Tuning an antibody against cyanate hydratase

The target was cyanate hydratase from Bacillota, an enzyme that breaks down cyanate. The site was a patch of helices and loops mixing leucines with charged side chains.

Target sequence: MERAEVTQQVIEAKRRLGLKWKDIAGAIGRSEAWTATALLGQAPLSPEEAQKVGSLLELPEDVVQALTVIPYRGTTVPMPPTDPVLYRFYEILLVYGPALKELIHEKFGDGIMSAIDFEMSVRRVEDPKGDRVHVVMNGKFLPYRKW

Starting antibody Fv, numbered sequentially along each chain: VH: QVQLQQSGADLVRPGASVKLSCTASGFTLTRLYMHWVKQRPEQGLEWIGRIRPSDGSTKYAPKFQDKATLTADTSSNTAYLQLSSLTSEDTAVYYCGRFHPKPSWGQGTTLTVSS VL: DIVMTQSQKLMSTSVGDRVSITCKASQIINIMFAWYQQKPGQSPKPLIYLAQTRFTGVPDRFTGSGSGTDFTLTINNVQSDDLADYFCLQFVDLPDTFGAGTKLELK

Folding the sequences together gives this model.
Amino acid sequence: MERAEVTQQVIEAKRRLGLKWKDIAGAIGRSEAWTATALLGQAPLSPEEAQKVGSLLELPEDVVQALTVIPYRGTTVPMPPTDPVLYRFYEILLVYGPALKELIHEKFGDGIMSAIDFEMSVRRVEDPKGDRVHVVMNGKFLPYRKW
Amino acid sequence: QVQLQQSGADLVRPGASVKLSCTASGFTLTRLYMHWVKQRPEQGLEWIGRIRPSDGSTKYAPKFQDKATLTADTSSNTAYLQLSSLTSEDTAVYYCGRFHPKPSWGQGTTLTVSS
Amino acid sequence: DIVMTQSQKLMSTSVGDRVSITCKASQIINIMFAWYQQKPGQSPKPLIYLAQTRFTGVPDRFTGSGSGTDFTLTINNVQSDDLADYFCLQFVDLPDTFGAGTKLELK
């Protein structure tokens, strides 16, 4: 079974049951962002986590087993992204990326923010002039080594 | 207006078999599981098993592995619980439904096994 | 099998009181947990799913709390219509298992 079909069955089950990402995250004891990342095919679940997701979403056993397979990462979004939601994050890097890099280097030195030792959250922040999307990224600073 | 209508009360002799039915209205039996539960006053609620009506796949509690057979007929929108080799221990109320995550229970079927 | 223990079989209360019914799982089940109400001659009625979410039509005086192994159903301002048996259910591992129930009755 192709991973895209596994992911489609997960998303369809979530819709049929009227469950939110927070419900699924609560079932496995992980954050919403990580849970969505894994179930959209970009991280494996442990066998125990996969069984809990399968119980909650009423998934077939072959789908549950497929959720534990280490995925080929980075294959589900084209570069550059064509979806408008995703493209706006890409556009942020095109416009503000030079400033972001300058500020990181000024505060930390020659290095990068880890995308592995990393966590992320998305919140809706209410505002009378229109609600805000609040994205927080928290990653370990990794200095470039001299060798 | 989702409803699960179960078959009526039944009186049967030991050693016989019985087939209990559960008919859905207001929705179509789908990829979601239909579950069966046994209730006795002193033994409480016991999960029997589940069936996915779309492909017929089943899981049973070990206690019911050789006692119960679950089937479904999507054309009649009906799930079935067959109980074999009946004994007095099988006297109970039997419920069908979705018990989690978002439950919908049938009204129950009383089965009496008596000589 | 995961054992669901409701340590109180019977609780006496008065209309208007606050009552807490507990259920303990023999192992960690996170939020894969539900509460049911059952009156004589009726099927169990859902109250709370995913440990804390009220089922549609359940009054807000019913609240569920807990995660992991220890779960509580709290009924604020008990009404005469709330006098029933209350059961817990886990559905993290097969077989699904229920608590033995707690009967709530009037003093």

Initially, the heavy chain met the target around R16, L17, L19 and E58, while the light chain covered target D23, G26, A27, K52 and S55. All structures and binding outcomes here were computed predictions, not measurements.

The first mutant combined heavy R52->V, P101->Y and K102->N. R52 had hydrogen-bonded to the target's E58 backbone, P101 had touched target L17, L19 and L56, and K102 had bonded to the target's G18 backbone. The set was expected to hurt badly. No reliable pose emerged, leaving the cause unclear.

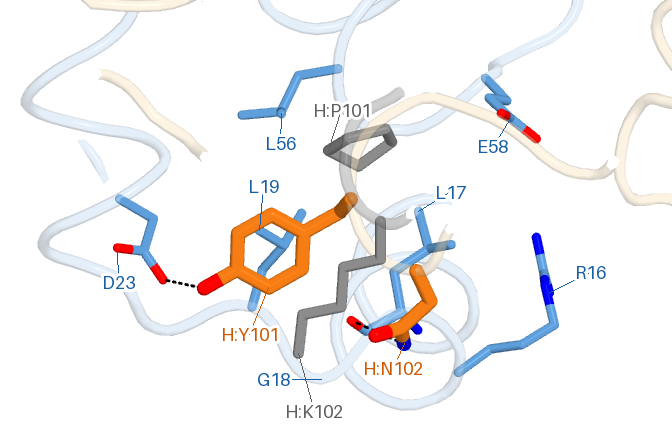
Heavy P101->Y and K102->N near target L17, G18 and L19, with old side chains gray, new ones orange and target residues blue. Here and below, any dashes link polar atoms that lie close in one sampled model; the text goes by what most predictions agree on, which may be fewer bonds.

Heavy P101->V alone replaced the CDR-H3 proline lying against those three leucines. It was expected to help, and became the running best. Valine kept only target L19, while heavy K102 traded its hydrogen bond for contact with target L17. The contacts did not explain the gain, though removing proline may have relaxed the loop.

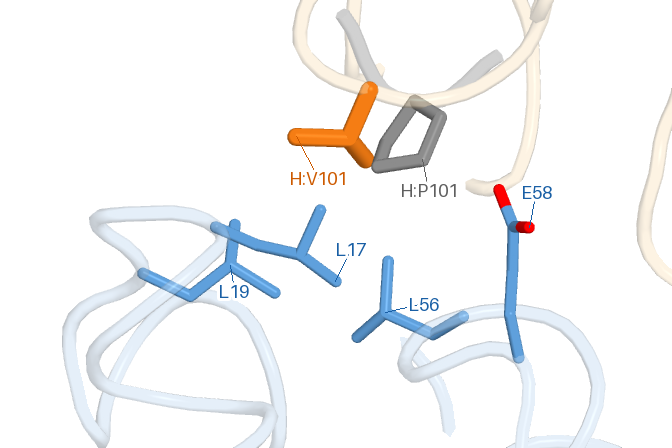
Heavy P101->V beside target L17, L19 and L56.

Heavy Y33->G and R98->L came with light L50->Y. Y33 had gripped target E58 through packing and a backbone hydrogen bond, R98 had grazed it, and L50 had rested on target D23. These were expected to hurt greatly, and gave no dependable pose. Losing both a ring and a positive charge near the glutamate may have contributed.

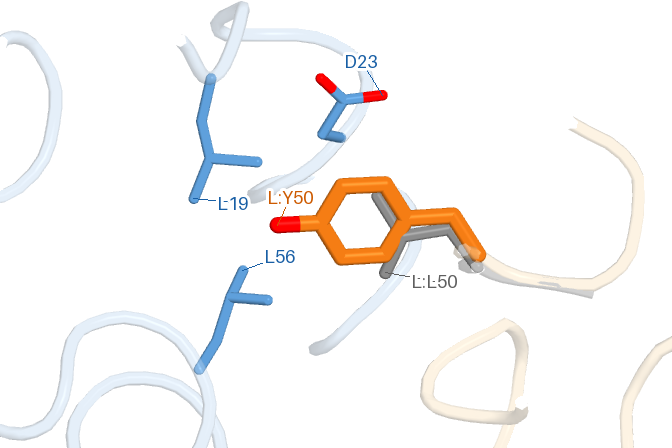
Light L50->Y, overlaid on the earlier pose, near target L19 and D23.

Heavy Y33->T and light I31->F changed residues touching target E58 and G26, respectively. The pair was expected to hurt severely. Phenylalanine still met G26, and threonine kept the backbone bond but stopped packing against E58. That glutamate may need a ring beside it, although either substitution could have been responsible.

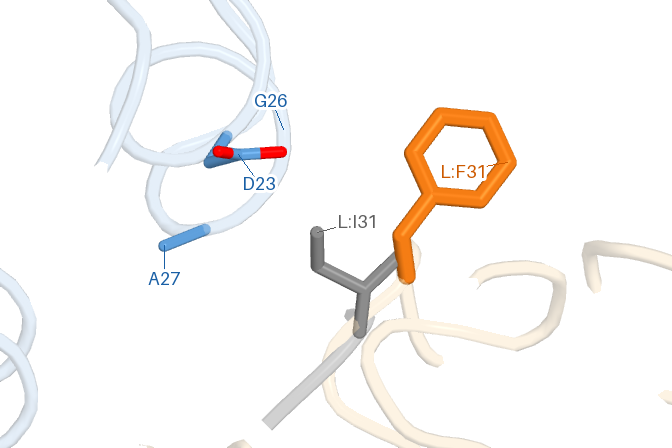
Light I31->F near target D23, G26 and A27.

Heavy Y33->H altered the same E58 contact, alongside heavy H100->Q, where histidine had brushed target S55 and E58. They were expected to make little difference. The new H33 preserved both bond and packing, suggesting a smaller ring sufficed, and glutamine stayed peripheral.

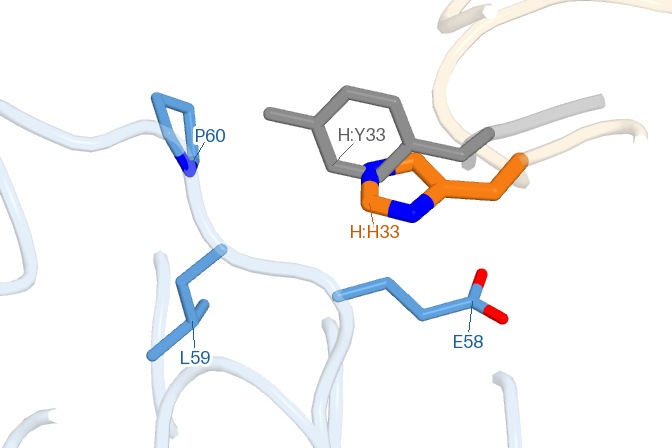
Heavy Y33->H beside target E58, L59 and P60.

Light V92->L enlarged a CDR-L3 residue resting on target K52. This was expected to hurt. Leucine still met the lysine, but packing against target R16, A27 and P60 was lost elsewhere, so the extra bulk may have nudged the antibody aside.

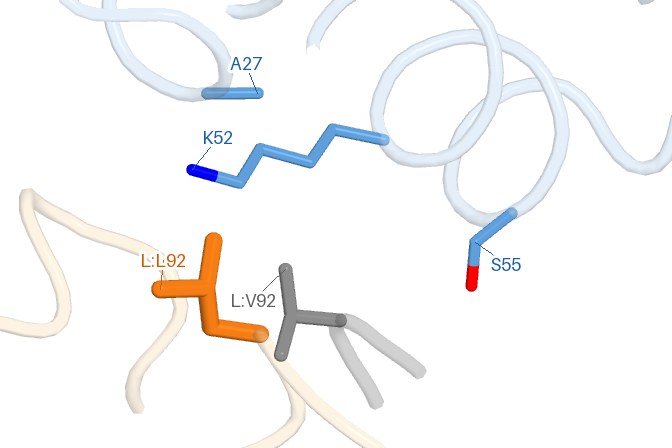
Light V92->L near target K52 and S55.

Heavy R52->K and light F91->E replaced an arginine against target P60 and a phenylalanine whose backbone bonded to target S55. They were expected to hurt heavily. The model found no trustworthy pose; one possibility was that glutamate disturbed a spot suited to a nonpolar ring.

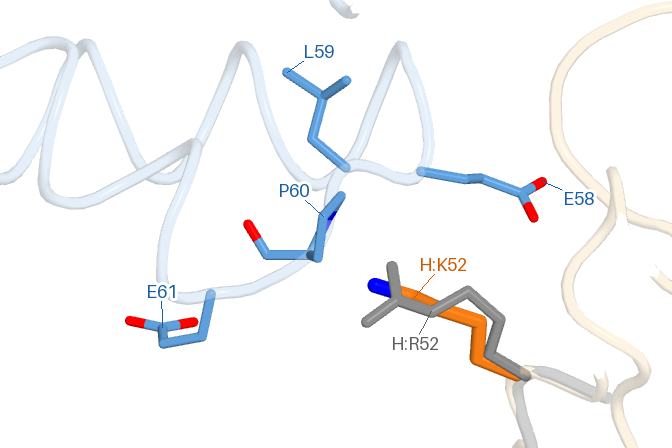
Heavy R52->K, overlaid on the earlier pose, near target E58 and P60.

Next came heavy V101->I with light N30->T and L50->I, at positions touching target L19, A27 and D23, respectively. The combination was expected to hurt substantially. I101 reached all three leucines, as proline had, and T30 kept a hydrogen bond to the A27 backbone, but I50 left D23. Broader leucine contact was evidently no guarantee of improvement.

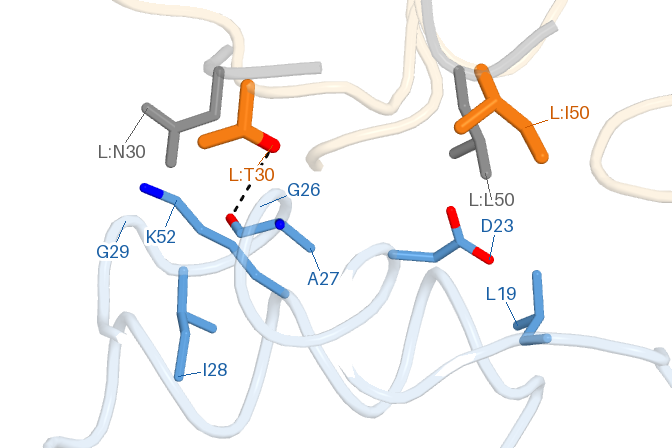
Light N30->T and L50->I near target L19, D23 and A27.

Light I31->N put a polar group in CDR-L1 where isoleucine had touched target G26. It was expected to change little. Asparagine hydrogen-bonded to the backbone of target D23 and A27, perhaps only repaying the cost of displacing water.

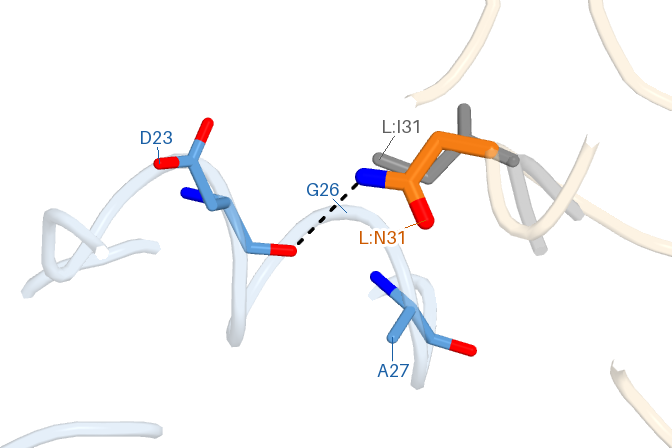
Light I31->N beside target D23, G26 and A27.

Heavy L32->V and Y33->H changed CDR-H1 neighbors that both touched target E58, with L32 also reaching target R16. Together they were expected to help, and both entered the running best. Valine let go of R16, while histidine held E58 and added a bond to the target's L59 backbone. Since H33 had appeared in a neutral mutant, the smaller valine may have helped it settle, but neither was tested alone.

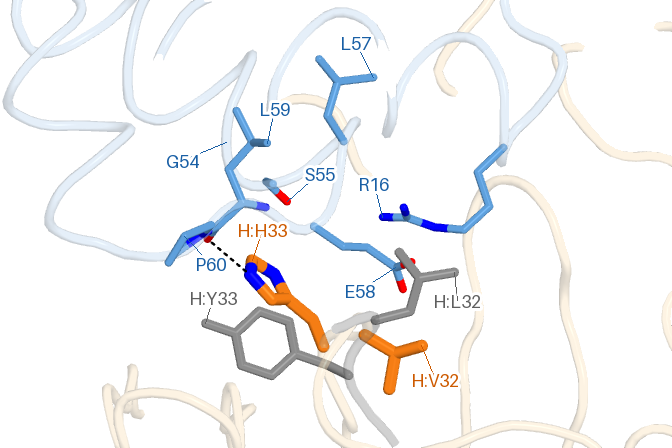
Heavy L32->V and Y33->H near target R16, E58 and L59.

Heavy V32->L and R98->D then altered two partners of target E58, one packing against it and one forming a salt bridge. This was expected to hurt sharply, and no credible pose remained. Leucine had been tolerated before, so repulsion between aspartate and glutamate was the likelier cause.

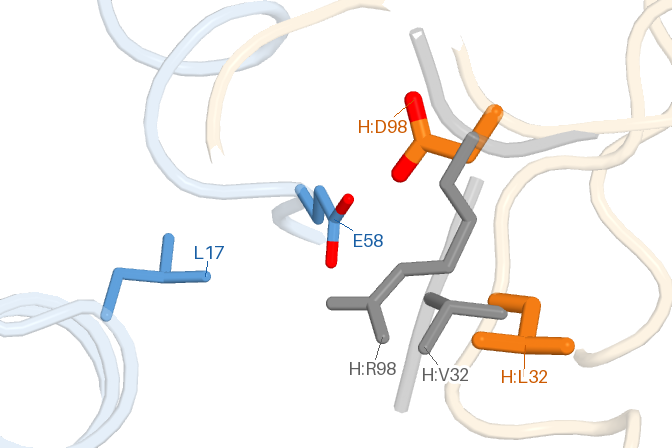
Heavy V32->L and R98->D near target L17 and E58.

Heavy R52->D joined light I31->T and L50->I. The arginine had spanned target E58, L59 and P60, I31 had leaned on target D23, and L50 had skimmed target L19 and D23. The result was expected to neither help nor hurt. All three replacements made only glancing contact, while heavy K59 gained a hydrogen bond to target Q51, possibly compensating.

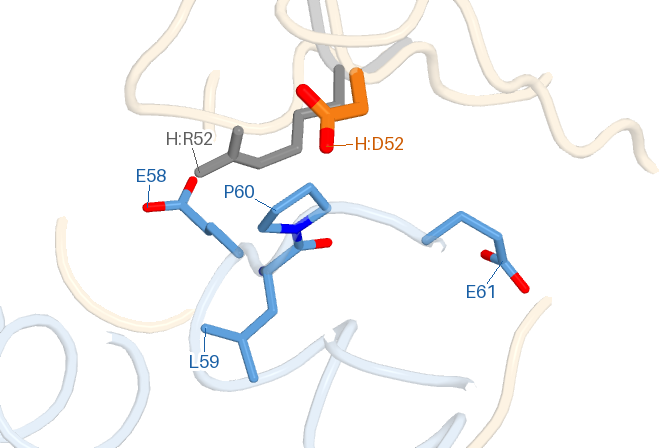
Heavy R52->D near target E58, P60 and E61.

Heavy R98->K was combined with light N30->K and F91->Y. R98 had bridged to target E58, while the others had just grazed target G26 and L56. The trio was expected to hurt a great deal and produced no convincing pose. Keeping the charge at heavy 98 was not enough here, though either light substitution might have been at fault.

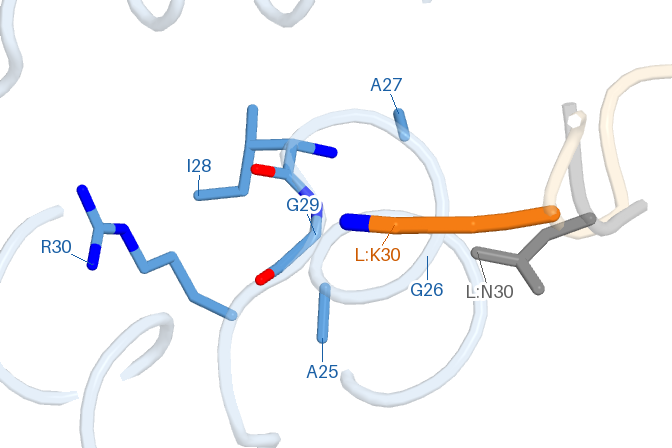
Light N30->K, overlaid on the earlier pose, near target G26, A27 and R30.

Light D93->Y replaced an aspartate at the fringe of target K52. It was expected to leave binding about level. Tyrosine packed against and hydrogen-bonded to target E48 and K52, but heavy D55 lost a bond to the target's E61 backbone, perhaps offsetting that gain.

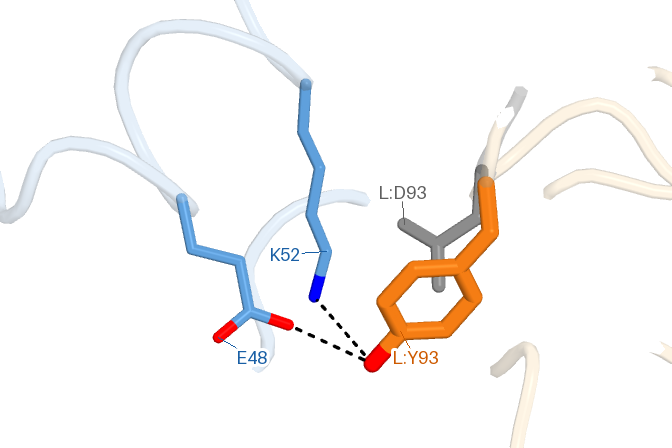
Light D93->Y beside target E48 and K52.

Heavy S54->R and light L94->A changed residues only faintly touching target P60 and S55. They were expected to hurt considerably. Neither replacement found steady contact, and heavy V32 and H33 lost their respective contacts with target E58 and L59. These marginal positions may have supported the surrounding loops.

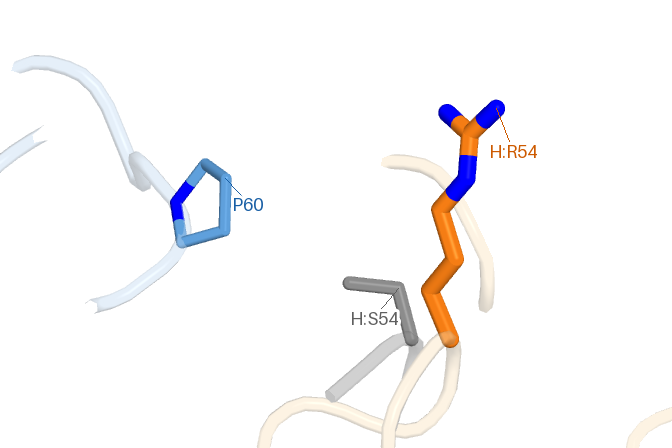
Heavy S54->R near target P60.

Light N30->Y, T53->N and V92->A came together. N30 had skimmed target G26, T53 had lacked a steady partner, and V92 had pressed on target K52. The set was expected to help, and became the running best. Tyrosine lay across target A27, I28 and G29, where small residues could leave room for a ring. N53 brushed target D23, alanine eased off K52 as light M32 met it, and heavy K59 gained a salt bridge to target E61. No single substitution could be credited.

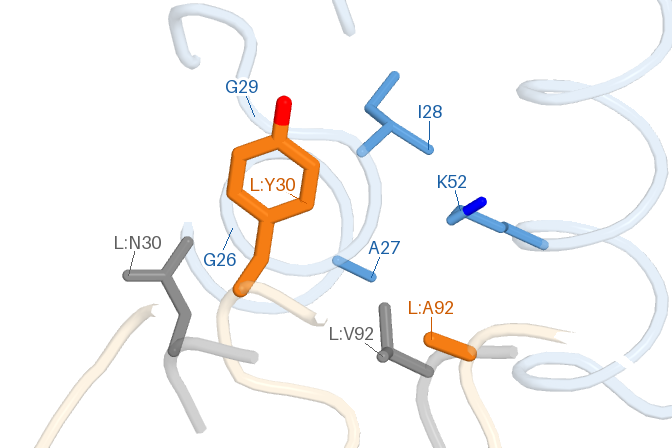
Light N30->Y and V92->A near target A27, I28, G29 and K52.

Heavy R52->Y and S57->D accompanied light D93->Y. R52 had spanned target E58 to P60, S57 had made no lasting contact, and D93 now formed a salt bridge with target K52. They were expected to have little net effect. Y52 kept only P60, and D57 sat near the like-charged target E61, but Y93 again engaged target E48 and K52, plausibly balancing the losses.

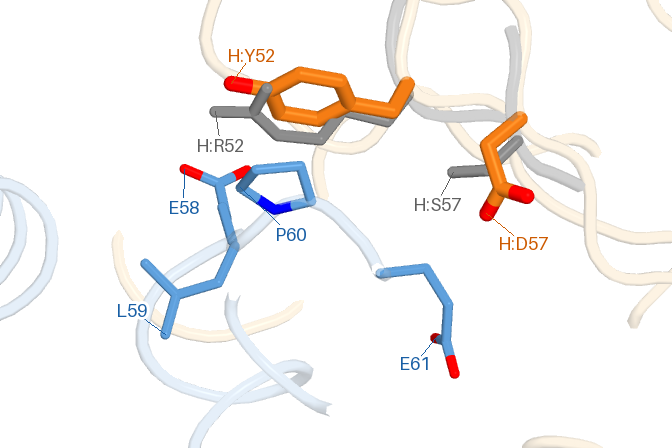
Heavy R52->Y and S57->D near target P60 and E61.

The best design overall carried heavy L32->V, Y33->H and P101->V with light N30->Y, T53->N and V92->A. It was predicted to bind far better than the start, with a confidently modeled interface.

Final sequence: VH: QVQLQQSGADLVRPGASVKLSCTASGFTLTRVHMHWVKQRPEQGLEWIGRIRPSDGSTKYAPKFQDKATLTADTSSNTAYLQLSSLTSEDTAVYYCGRFHVKPSWGQGTTLTVSS VL: DIVMTQSQKLMSTSVGDRVSITCKASQIIYIMFAWYQQKPGQSPKPLIYLAQNRFTGVPDRFTGSGSGTDFTLTINNVQSDDLADYFCLQFADLPDTFGAGTKLELK

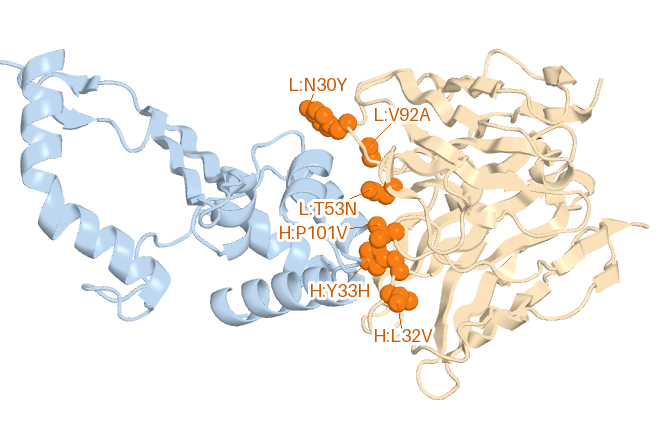
The final complex, with the target pale blue, the antibody pale orange and substituted side chains as orange spheres.

The predictions favored a firm hold on target E58, with arginine at heavy 98 and a ring at heavy 33, preferably histidine beside valine at heavy 32. They also favored a compact valine at heavy 101 against target L19. The best light chain laid tyrosine 30 over target A27 to G29 and kept position 92 small beside target K52, while light D93 and heavy K59 paired with target K52 and E61. Heavy 52 and light 31 and 93 accepted varied side chains without a predicted gain.

The clearest thing to avoid was leucine at light 92. Replacing heavy R98 or light F91, removing the ring at heavy 33, and changing heavy S54 with light L94 also fared poorly, though only in combinations. Throughout, extra contacts alone did not reliably improve predicted binding.